An antibody Fv against a DUF2007 domain-containing protein

The target was a DUF2007 domain-containing protein from Hyphomicrobiales, or possibly one domain of it.

Target sequence: MANFETILEHQDPSVLRVIVVALRAHGFHPEDEGLAGVLGTPGLIPPKGRGIVVPSVEAADARLLANALLEEMMRQD

Starting Fv sequences: VH: EVQLLESGGGLVQPGGSLRLSCAASGFTFDDYVMSWVRQAPGKGLEWVSAITGSGGRTYYADSVKGRFTISRDNSKNTLYLQMNSLRAEDTAVYYCAKSELLIGPFDFWGQGTLVTVSS VL: DIQMTQSPSSLSASVGDRVTITCRASQSVYNFLNWYQQKPGKAPKLLIYAASRLQSGVPSRFSGSGSGTDFTLTISSLQPEDFATYYCQQTFYAPYTFGQGTKVEIK

Computed backbone of the complex, before any changes:
Amino acid sequence: MANFETILEHQDPSVLRVIVVALRAHGFHPEDEGLAGVLGTPGLIPPKGRGIVVPSVEAADARLLANALLEEMMRQD
Amino acid sequence: EVQLLESGGGLVQPGGSLRLSCAASGFTFDDYVMSWVRQAPGKGLEWVSAITGSGGRTYYADSVKGRFTISRDNSKNTLYLQMNSLRAEDTAVYYCAKSELLIGPFDFWGQGTLVTVSS
Amino acid sequence: DIQMTQSPSSLSASVGDRVTITCRASQSVYNFLNWYQQKPGKAPKLLIYAASRLQSGVPSRFSGSGSGTDFTLTISSLQPEDFATYYCQQTFYAPYTFGQGTKVEIK
């Protein structure tokens, strides 16, 4: 049974879109808004597109990558 | 101090097989993404393959996909590259390299091991 | 695959010169661009990561700039130990492609 986990929440949608692109490029299956009805589990979709969800089986590795991407994108000199 | 030491290179005929090893020390091996990068004589660098810290995900350049297999044994702190169906164009020095992240830089490299594929 | 094109392929310079090497990506790699130095017979060494961040232990005469598709490595005052080949690398998309290299030679 496919379950989804939220791996990242962030206020800026442009940051989330870059992270989603990077996750897909590395073979993960993120959704910016999640479509639980399409993906088979109603009620797991975040209420707003302020988060990234992935299937639970890939969440641990996806979270590591997503958090590292966010940290690098938010870093200032 | 971080150390990466490649071994297993040598002369092999086209169509042959070879297994490279990379012995790691000085860091928590299973926390790091490991990559193989090769350099043909007189040529530039070409990324070959990467594997996540857990070994759960592997990635390959198109030029080696289906012929090369990356693996790791975290209990032995060792990275491997199984190379099958070798071709002359696979002749190169093979480096192992580490990064904290799939998208991160290769912050340390081994000294390399030479693979020569020749009749 | 993302193609990385370095300019120039080689250059000759004197100690003390300011050296600029450029790298162009075939599509945006954001700031996920690294620079490496390689001397003959040696492994590459990381200089710059995330386009502009100096790796620990690398002299401050090295700097990087750019984002998206256009990137620059600058050596503000070339030293004798800086004669080497320099490579850019993007790590946003697998495969993690390198530029073809820029050889910096003594004039």
């Amino acid at each position: 049974m496919a379950n989804f986990e939220t791996i990242l929440e962030h206020q800026d949608p442009s940051v989330l879109r870059v992270i989603v692109v990077a996750l897909r490029a590395h073979g993960f299956h993120p959704e910016d808004e999640g479509l639980a009805g399409v993906l088979g589990t109603p009620g797991l979709i975040p209420p707003k597109g302020r988060g990234i969800v992935v299937p639970s089986v890939e969440a641990a590795d996806a979270r590591l990558l997503a958090n590292a991407l966010l940290e690098e994108m938010m870093r200032q000199d | 101090e971080v150390q990466l030491l490649e071994s297993g290179g040598g002369l092999v005929q086209p169509g042959g097989s070879l297994r490279l090893s990379c012995a790691a020390s000085g860091f928590t091996f299973d926390d790091y993404v490991m990559s193989w990068v090769r350099q043909a004589p007189g040529k530039g660098l070409e990324w070959v393959s990467a594997i996540t810290g857990s070994g759960g995900r592997t990635y390959y350049a198109d030029s080696v996909k289906g012929r090369f297999t990356i693996s790791r044994d975290n209990s032995k702190n060792t990275l491997y590259l199984q190379m099958n169906s070798l071709r002359a164009e696979d002749t190169a020095v093979y480096y192992c390299a580490k990064s904290e992240l799939l998208i991160g830089p290769f912050d340390f490299w081994g000294q390399g091991t030479l693979v020569t594929v020749s009749s | 695959d993302i193609q990385m094109t370095q300019s120039p392929s080689s250059l000759s310079a004197s100690v003390g010169d300011r050296v600029t090497i450029t790298c162009r990506a075939s599509q945006s790699v954001y700031n996920f661009l690294n620079w490496y130095q390689q001397k003959p017979g040696k492994a590459p060494k990381l200089l710059i990561y995330a386009a502009s961040r100096l790796q620990s232990g690398v002299p401050s005469r090295f700097s990087g700039s750019g984002s998206g598709t256009d990137f620059t490595l600058t050596i503000s005052s070339l030293q004798p130990e800086d004669f080497a080949t320099y490579y850019c690398q993007q790590t946003f998309y697998a495969p993690y492609t390198f530029g073809q290299g820029t050889k910096v030679e003594i004039k």

The site was mostly helical. One stretch ran from Val18 to His26 and into a loop at Gly27 and Phe28. Another ran from Glu58 to Met73, with an apolar middle between acidic residues, and was followed by Arg75 and Asp77.

Binder residues are marked HC (heavy chain) or LC (light chain) and numbered sequentially along each chain; unmarked residues belong to the target. Each mutant was compared with the parent sequence, the best design up to that point. All structures were predicted, and every verdict on binding came from scoring their interfaces, not from measurement.

1. LC Arg53→Val with LC Tyr93→Ser gave a poorer predicted binder. In the parent sequence, the CDR-L2 arginine formed a salt bridge with Glu72 and lay against Arg75 despite their like charges, while the CDR-L3 tyrosine covered Val21 and Ala25. The edits removed a charge and an aromatic surface together. The mutant could not be placed reliably on the target, and either edit may have been responsible.

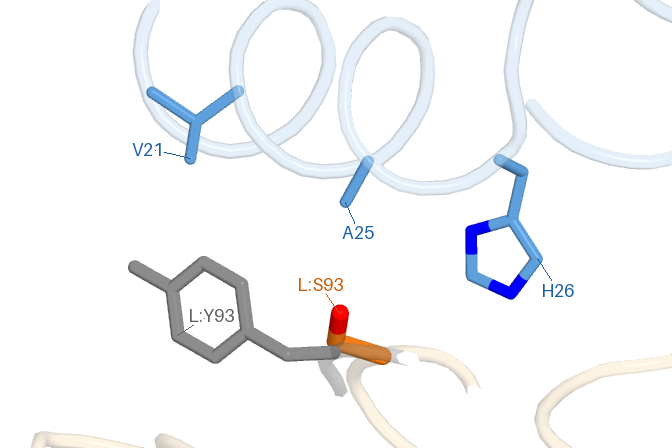
LC Tyr93→Ser near Val21, Ala25 and His26, with the old side chain in gray, the new one in orange and target residues in blue. The close-ups each come from a single predicted structure, whose polar contacts are dashed; the text follows the consensus of the predictions, so the two can differ.

2. LC Tyr96→Phe was inferior by the score. This CDR-L3 tyrosine both packed against His26 and hydrogen-bonded to it. Phenylalanine lacks only the hydroxyl, so the polar contact probably mattered, although the mutant's pose was too uncertain to confirm it.

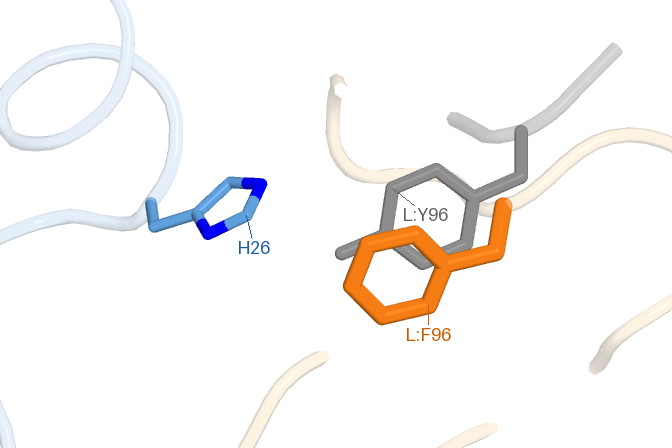
LC Tyr96→Phe beside His26.

3. With LC Arg53→Met alone, the Fv was a poorer predicted binder. Methionine keeps much of arginine's reach but cannot pair with the charge of Glu72. No dependable pose emerged, and a long side chain by itself appeared insufficient here.

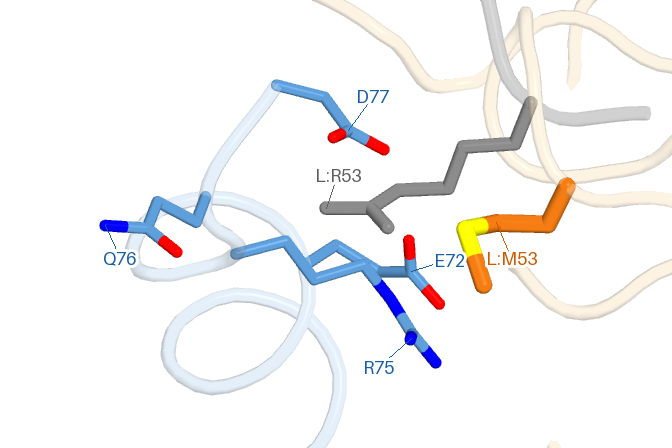
LC Arg53→Met near Glu72, Arg75, Gln76 and Asp77.

4. The pair LC Phe92→Met and LC Tyr96→His scored as inferior. The CDR-L3 phenylalanine had covered the apolar patch of Val18, Val21 and Ala22. Methionine offers no flat ring for that patch, and histidine may be too short to reproduce the tyrosine's bond to His26. With the pose again uncertain, the two effects could not be separated.

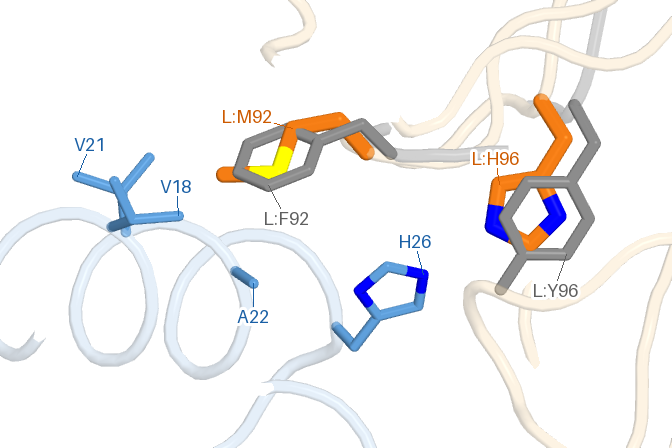
LC Phe92→Met and LC Tyr96→His with Val18, Val21, Ala22 and His26.

5. HC Tyr59→Trp produced a better predicted binder and became the parent sequence. Like tyrosine, the CDR-H2 tryptophan packed on His26 and hydrogen-bonded to its backbone, but the larger ring also reached Phe28. Elsewhere, HC Thr52 met Asp61 and HC Ile103 met Ala68. Wider packing with the hydrogen bond intact plausibly explained the gain.

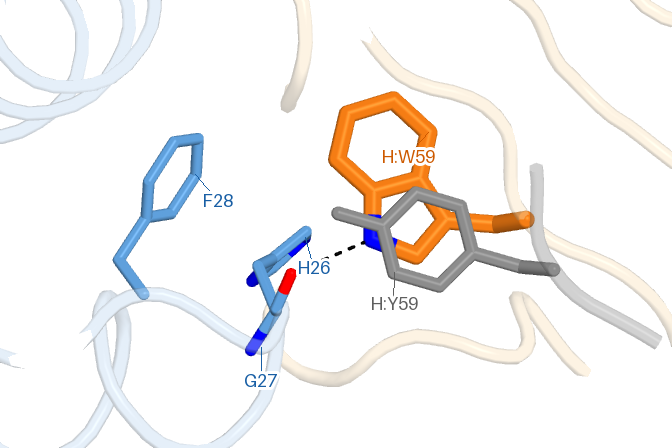
HC Tyr59→Trp beside His26, Gly27 and Phe28.

6. HC Leu101→Ser together with HC Ile103→Val was far superior by the score, and both CDR-H3 edits were carried forward. Serine only grazed Ala68, where leucine had packed. Valine gave up Ala68 but held Leu65 and Leu69, and LC Ala50 came against Glu72. These contacts hardly explained so large a gain. Less bulk may have let the loop sit more comfortably against the helix, but neither edit was tested alone.

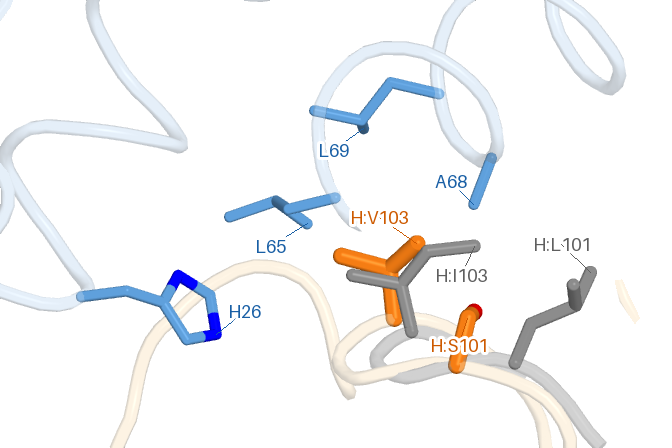
HC Leu101→Ser and HC Ile103→Val with His26, Leu65, Ala68 and Leu69.

7. A poorer predicted binder resulted from HC Leu102→Tyr. This CDR-H3 leucine had rested on His26 and Leu65. Tyrosine kept Leu65, reached Leu64 and hydrogen-bonded to Asp61, but left His26. HC Trp59 also lost Phe28, and HC Val103 lost Leu65. The new hydrogen bond apparently did not repay the disturbed packing.

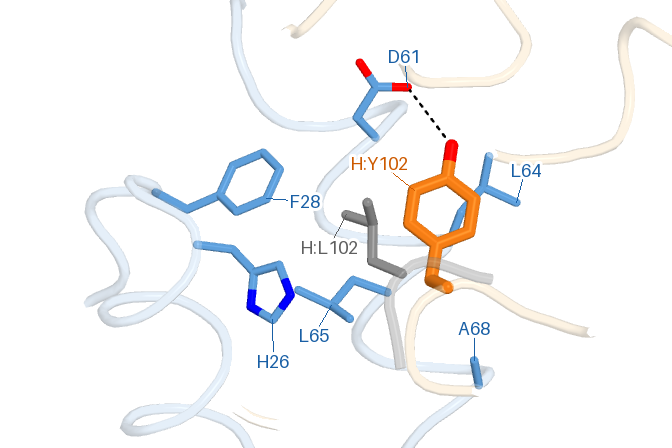
HC Leu102→Tyr among His26, Phe28, Asp61, Leu64, Leu65 and Ala68.

8. LC Arg53→His proved inferior by the score. In this parent sequence, arginine formed salt bridges with both Glu72 and Asp77. Histidine, shorter and mostly neutral, still touched Arg75 and hydrogen-bonded to Asp77, but made neither bridge, while HC Val103 picked up Ala68. As with methionine, the result suggested a need for positive charge.

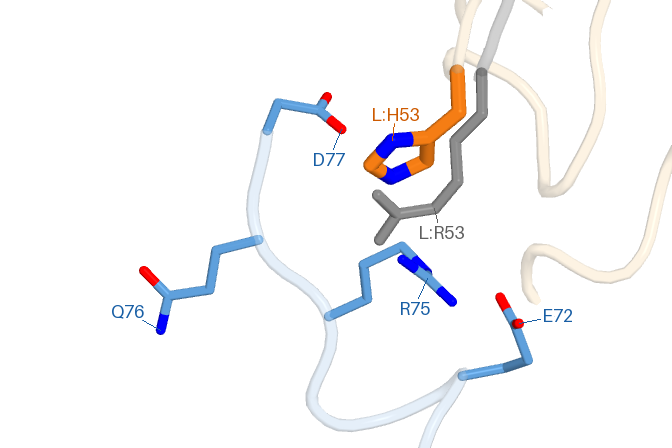
LC Arg53→His near Glu72, Arg75, Gln76 and Asp77.

9. Combining HC Leu102→Ala with LC Tyr30→Trp gave a far poorer predicted binder. Alanine scarcely reached His26 and Leu65. The CDR-L1 tryptophan kept tyrosine's contact with Val18 and added Met73. LC Phe32 also reached Met73 and HC Arg57 paired with Glu58, but LC Phe92 lost Val21. The space vacated by leucine was a likely cost, though it was not isolated.

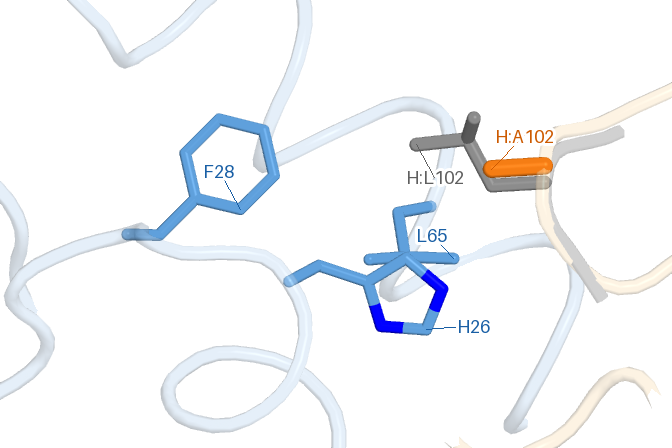
HC Leu102→Ala with His26, Phe28 and Leu65.

10. The mutant carrying HC Trp59→Tyr and LC Phe32→Trp was superior by the score and became the parent sequence. The restored tyrosine kept the backbone bond to His26 but gave up Phe28. In CDR-L1, tryptophan extended phenylalanine's coverage of Leu69 and Glu72 to Met73. HC Thr52 gained a hydrogen bond to Asp61, HC Arg57 a salt bridge with Glu58, and LC Arg53 packing on Glu72. The broader LC ring was a plausible contributor, but the credit belonged to the pair.

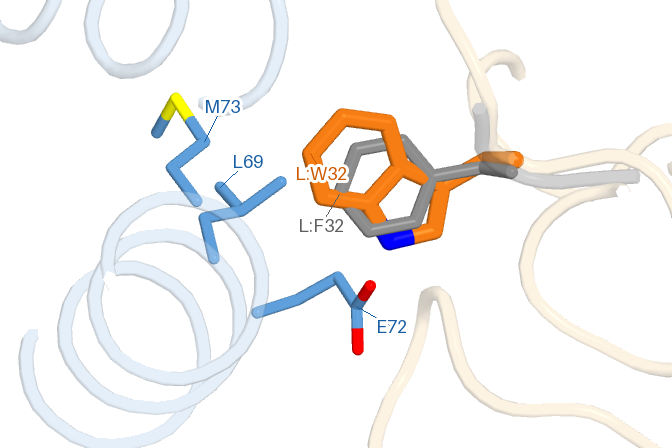
LC Phe32→Trp against Leu69, Glu72 and Met73.

11. HC Tyr59→Leu with LC Tyr93→Phe scored about level with the parent sequence, which was kept. Leucine packed on His26 without the hydrogen bond, and phenylalanine held Ala25 but not Val21. New hydrogen bonds involving backbone atoms joined HC Arg57 to Asp61, HC Leu102 to His26 and LC Ala94 to Ala25, perhaps offsetting those losses.

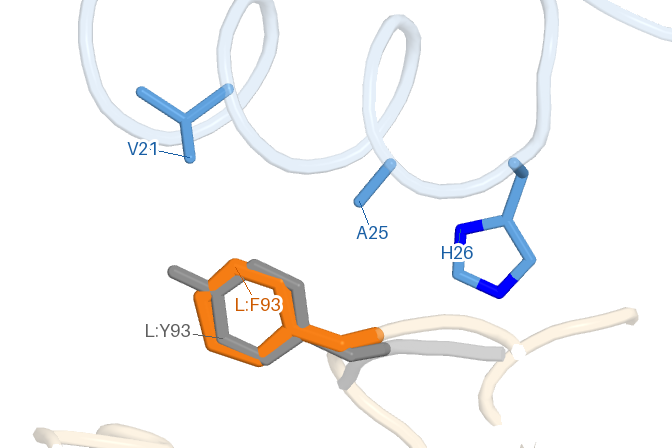
LC Tyr93→Phe near Val21, Ala25 and His26.

12. HC Leu102→Phe plus LC Arg53→Leu made a far poorer predicted binder. HC Leu102 had been nestled among His26, Phe28 and Leu65, where a rigid ring might fit badly, and leucine at LC 53 could not pair with Glu72 or Asp77. No trustworthy pose was obtained, so both explanations remained conjectural.

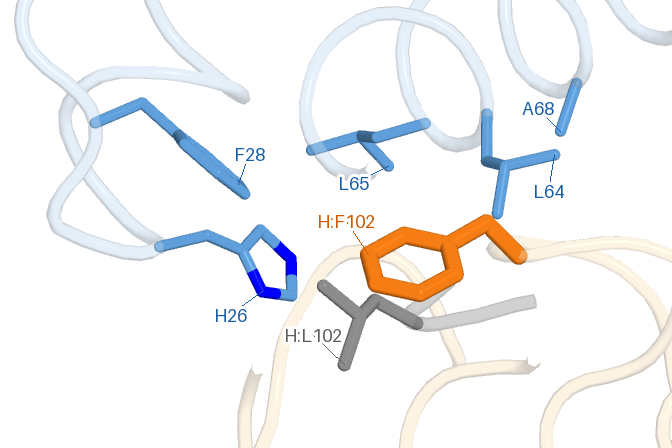
HC Leu102→Phe among His26, Phe28, Leu64, Leu65 and Ala68.

13. By the score, HC Arg57→Tyr with LC Arg53→Thr was far inferior. In CDR-H2, tyrosine preserved the packing on Phe28 and Asp61 but lost arginine's salt bridge with Glu58 and hydrogen bond to the Gly27 backbone. Threonine made no lasting contact. HC Thr52 also left Asp61, and LC Phe92 left Leu69. Removing charge partners at both acidic ends of the site probably loosened the whole interface.

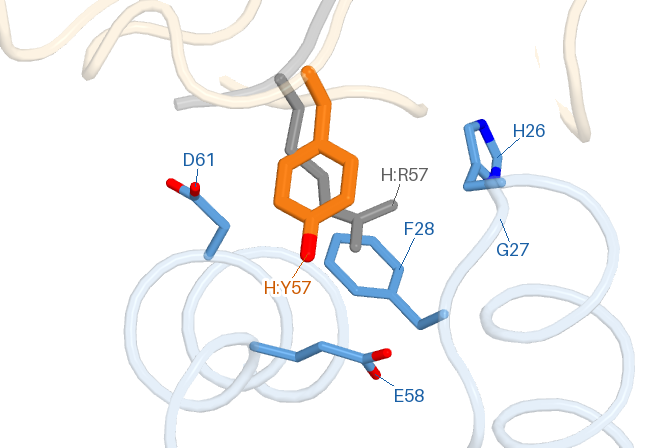
HC Arg57→Tyr near His26, Gly27, Phe28, Glu58 and Asp61.

14. HC Leu102→Met and LC Tyr49→Phe yielded a poorer predicted binder. Methionine touched the same residues as leucine, and the framework tyrosine had only brushed Arg75 before phenylalanine lost that contact, so the direct contacts explained little. Farther away, HC Thr52 lost its hydrogen bond to Asp61, and LC Arg53 lost its Glu72 packing and Asp77 salt bridge. Flexible methionine may have seated less firmly than branched leucine.

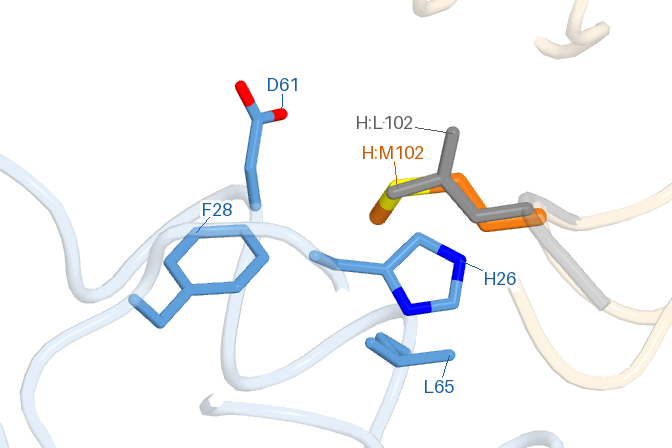
HC Leu102→Met among His26, Phe28, Asp61 and Leu65.

15. LC Trp32→Phe paired with LC Phe92→Trp was far inferior by the score. The smaller ring at LC 32 no longer reached Met73, and the larger one at LC 92 kept Val18, Ala22 and Leu69 but lost Val21. LC Tyr93 gained His26, while packing was lost between HC Arg57 and Asp61 and from LC Ala50 and LC Arg53 to Glu72. Where the larger ring sat evidently mattered.

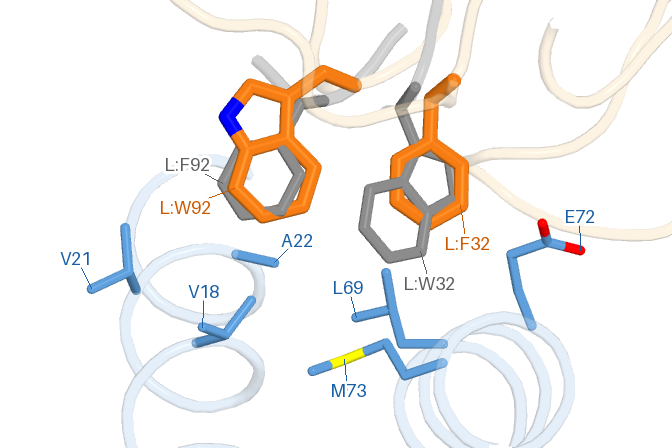
LC Trp32→Phe and LC Phe92→Trp with Val18, Val21, Ala22, Leu69, Glu72 and Met73.

16. LC Tyr49→Ser left the score essentially unchanged and was not adopted. The faint contact with Arg75 disappeared, and LC Arg53 lost its Glu72 packing and Asp77 salt bridge while staying paired with Glu72. Those lost contacts therefore seemed dispensable, which cast more suspicion on the methionine in mutant 14.

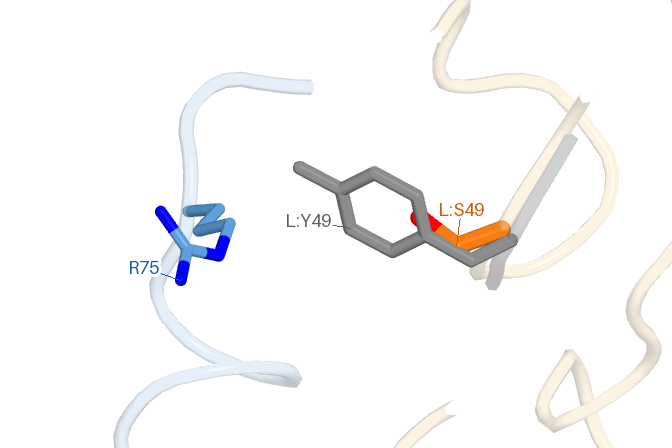
LC Tyr49→Ser near Arg75.

17. With HC Leu102→His and LC Tyr49→Lys, the Fv was a far poorer predicted binder. Histidine abandoned His26, Phe28 and Leu65 for Leu64, and lysine found no stable partner. HC Arg57 and LC Arg53 lost their packing on Asp61 and Glu72, respectively. Since LC 49 had tolerated serine, a polar ring in leucine's largely apolar niche was the likelier cause, though lysine's charge near Arg75 could have contributed.

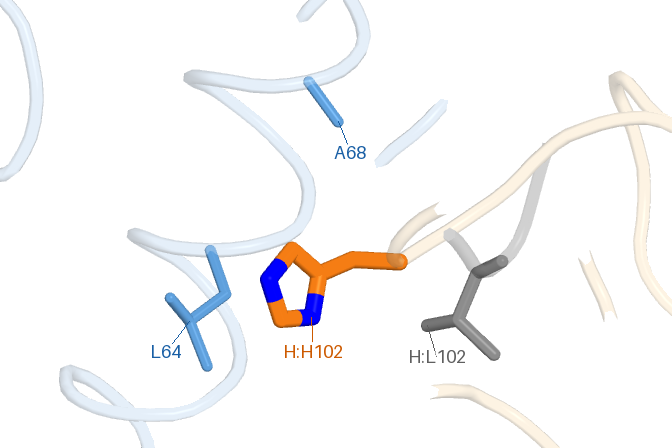
HC Leu102→His with Leu64 and Ala68, the old binder laid onto the new pose.

18. HC Tyr59→Trp with LC Ala94→Val was a comparable predicted binder, and the parent sequence stood. Tryptophan again added Phe28 to the His26 contacts, and the CDR-L3 valine packed on His26, which alanine had only skimmed. However, the HC Thr52 hydrogen bond to Asp61 and the HC Arg57 salt bridge with Glu58 were lost. Added packing and lost polar contacts may have cancelled.

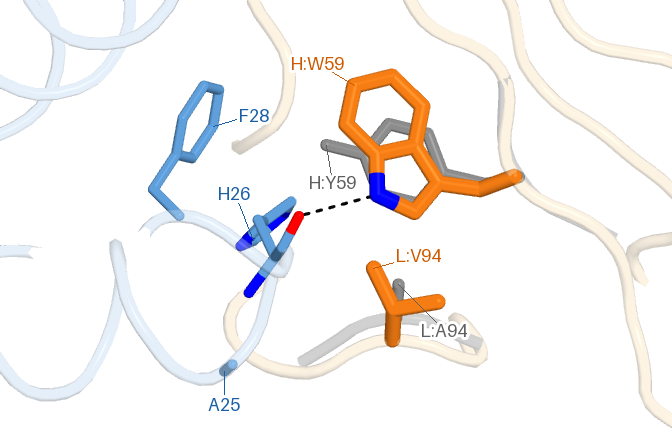
HC Tyr59→Trp and LC Ala94→Val with Ala25, His26 and Phe28.

The best design overall was mutant 10, which differed from the start by HC Leu101→Ser, HC Ile103→Val and LC Phe32→Trp. It was a far better predicted binder than the starting Fv, and its interface was modelled with confidence.

Final Fv sequences: VH: EVQLLESGGGLVQPGGSLRLSCAASGFTFDDYVMSWVRQAPGKGLEWVSAITGSGGRTYYADSVKGRFTISRDNSKNTLYLQMNSLRAEDTAVYYCAKSESLVGPFDFWGQGTLVTVSS VL: DIQMTQSPSSLSASVGDRVTITCRASQSVYNWLNWYQQKPGKAPKLLIYAASRLQSGVPSRFSGSGSGTDFTLTISSLQPEDFATYYCQQTFYAPYTFGQGTKVEIK

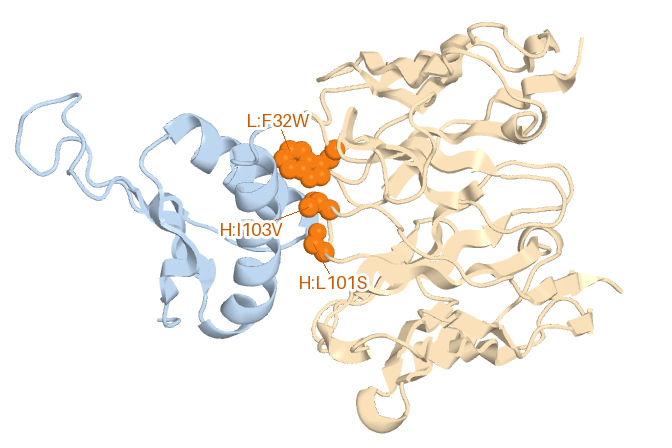
The whole final complex, with the target in pale blue, the binder in pale orange and side chains that differ from the start as orange spheres.

For this target, the predictions favored an apolar center flanked by positive charges. HC Leu102 suited the niche of His26, Phe28 and Leu65, with the smaller HC Ser101 and HC Val103, adopted together, on either side. Aromatic rings covered the helices: LC Tyr30 on Val18, LC Phe92 on Val18, Val21, Ala22 and Leu69, LC Tyr93 on Val21 and Ala25, and LC Trp32 on Leu69, Glu72 and Met73. His26 was best served by the hydroxyl-bearing ring of LC Tyr96. At the flanks, the models favored LC Arg53 paired with Glu72 and, on less direct evidence, HC Arg57 paired with Glu58, with HC Thr52 bonded to Asp61 nearby.

There was more latitude at HC 59, where tyrosine, tryptophan and leucine all appeared in designs that held or raised the score, and LC 49 tolerated serine. The predictions argued against neutralizing LC Arg53, removing the hydroxyl of LC Tyr96, exchanging the rings at LC 32 and LC 92, or replacing HC Leu102 with a ring, a very small residue or probably even methionine.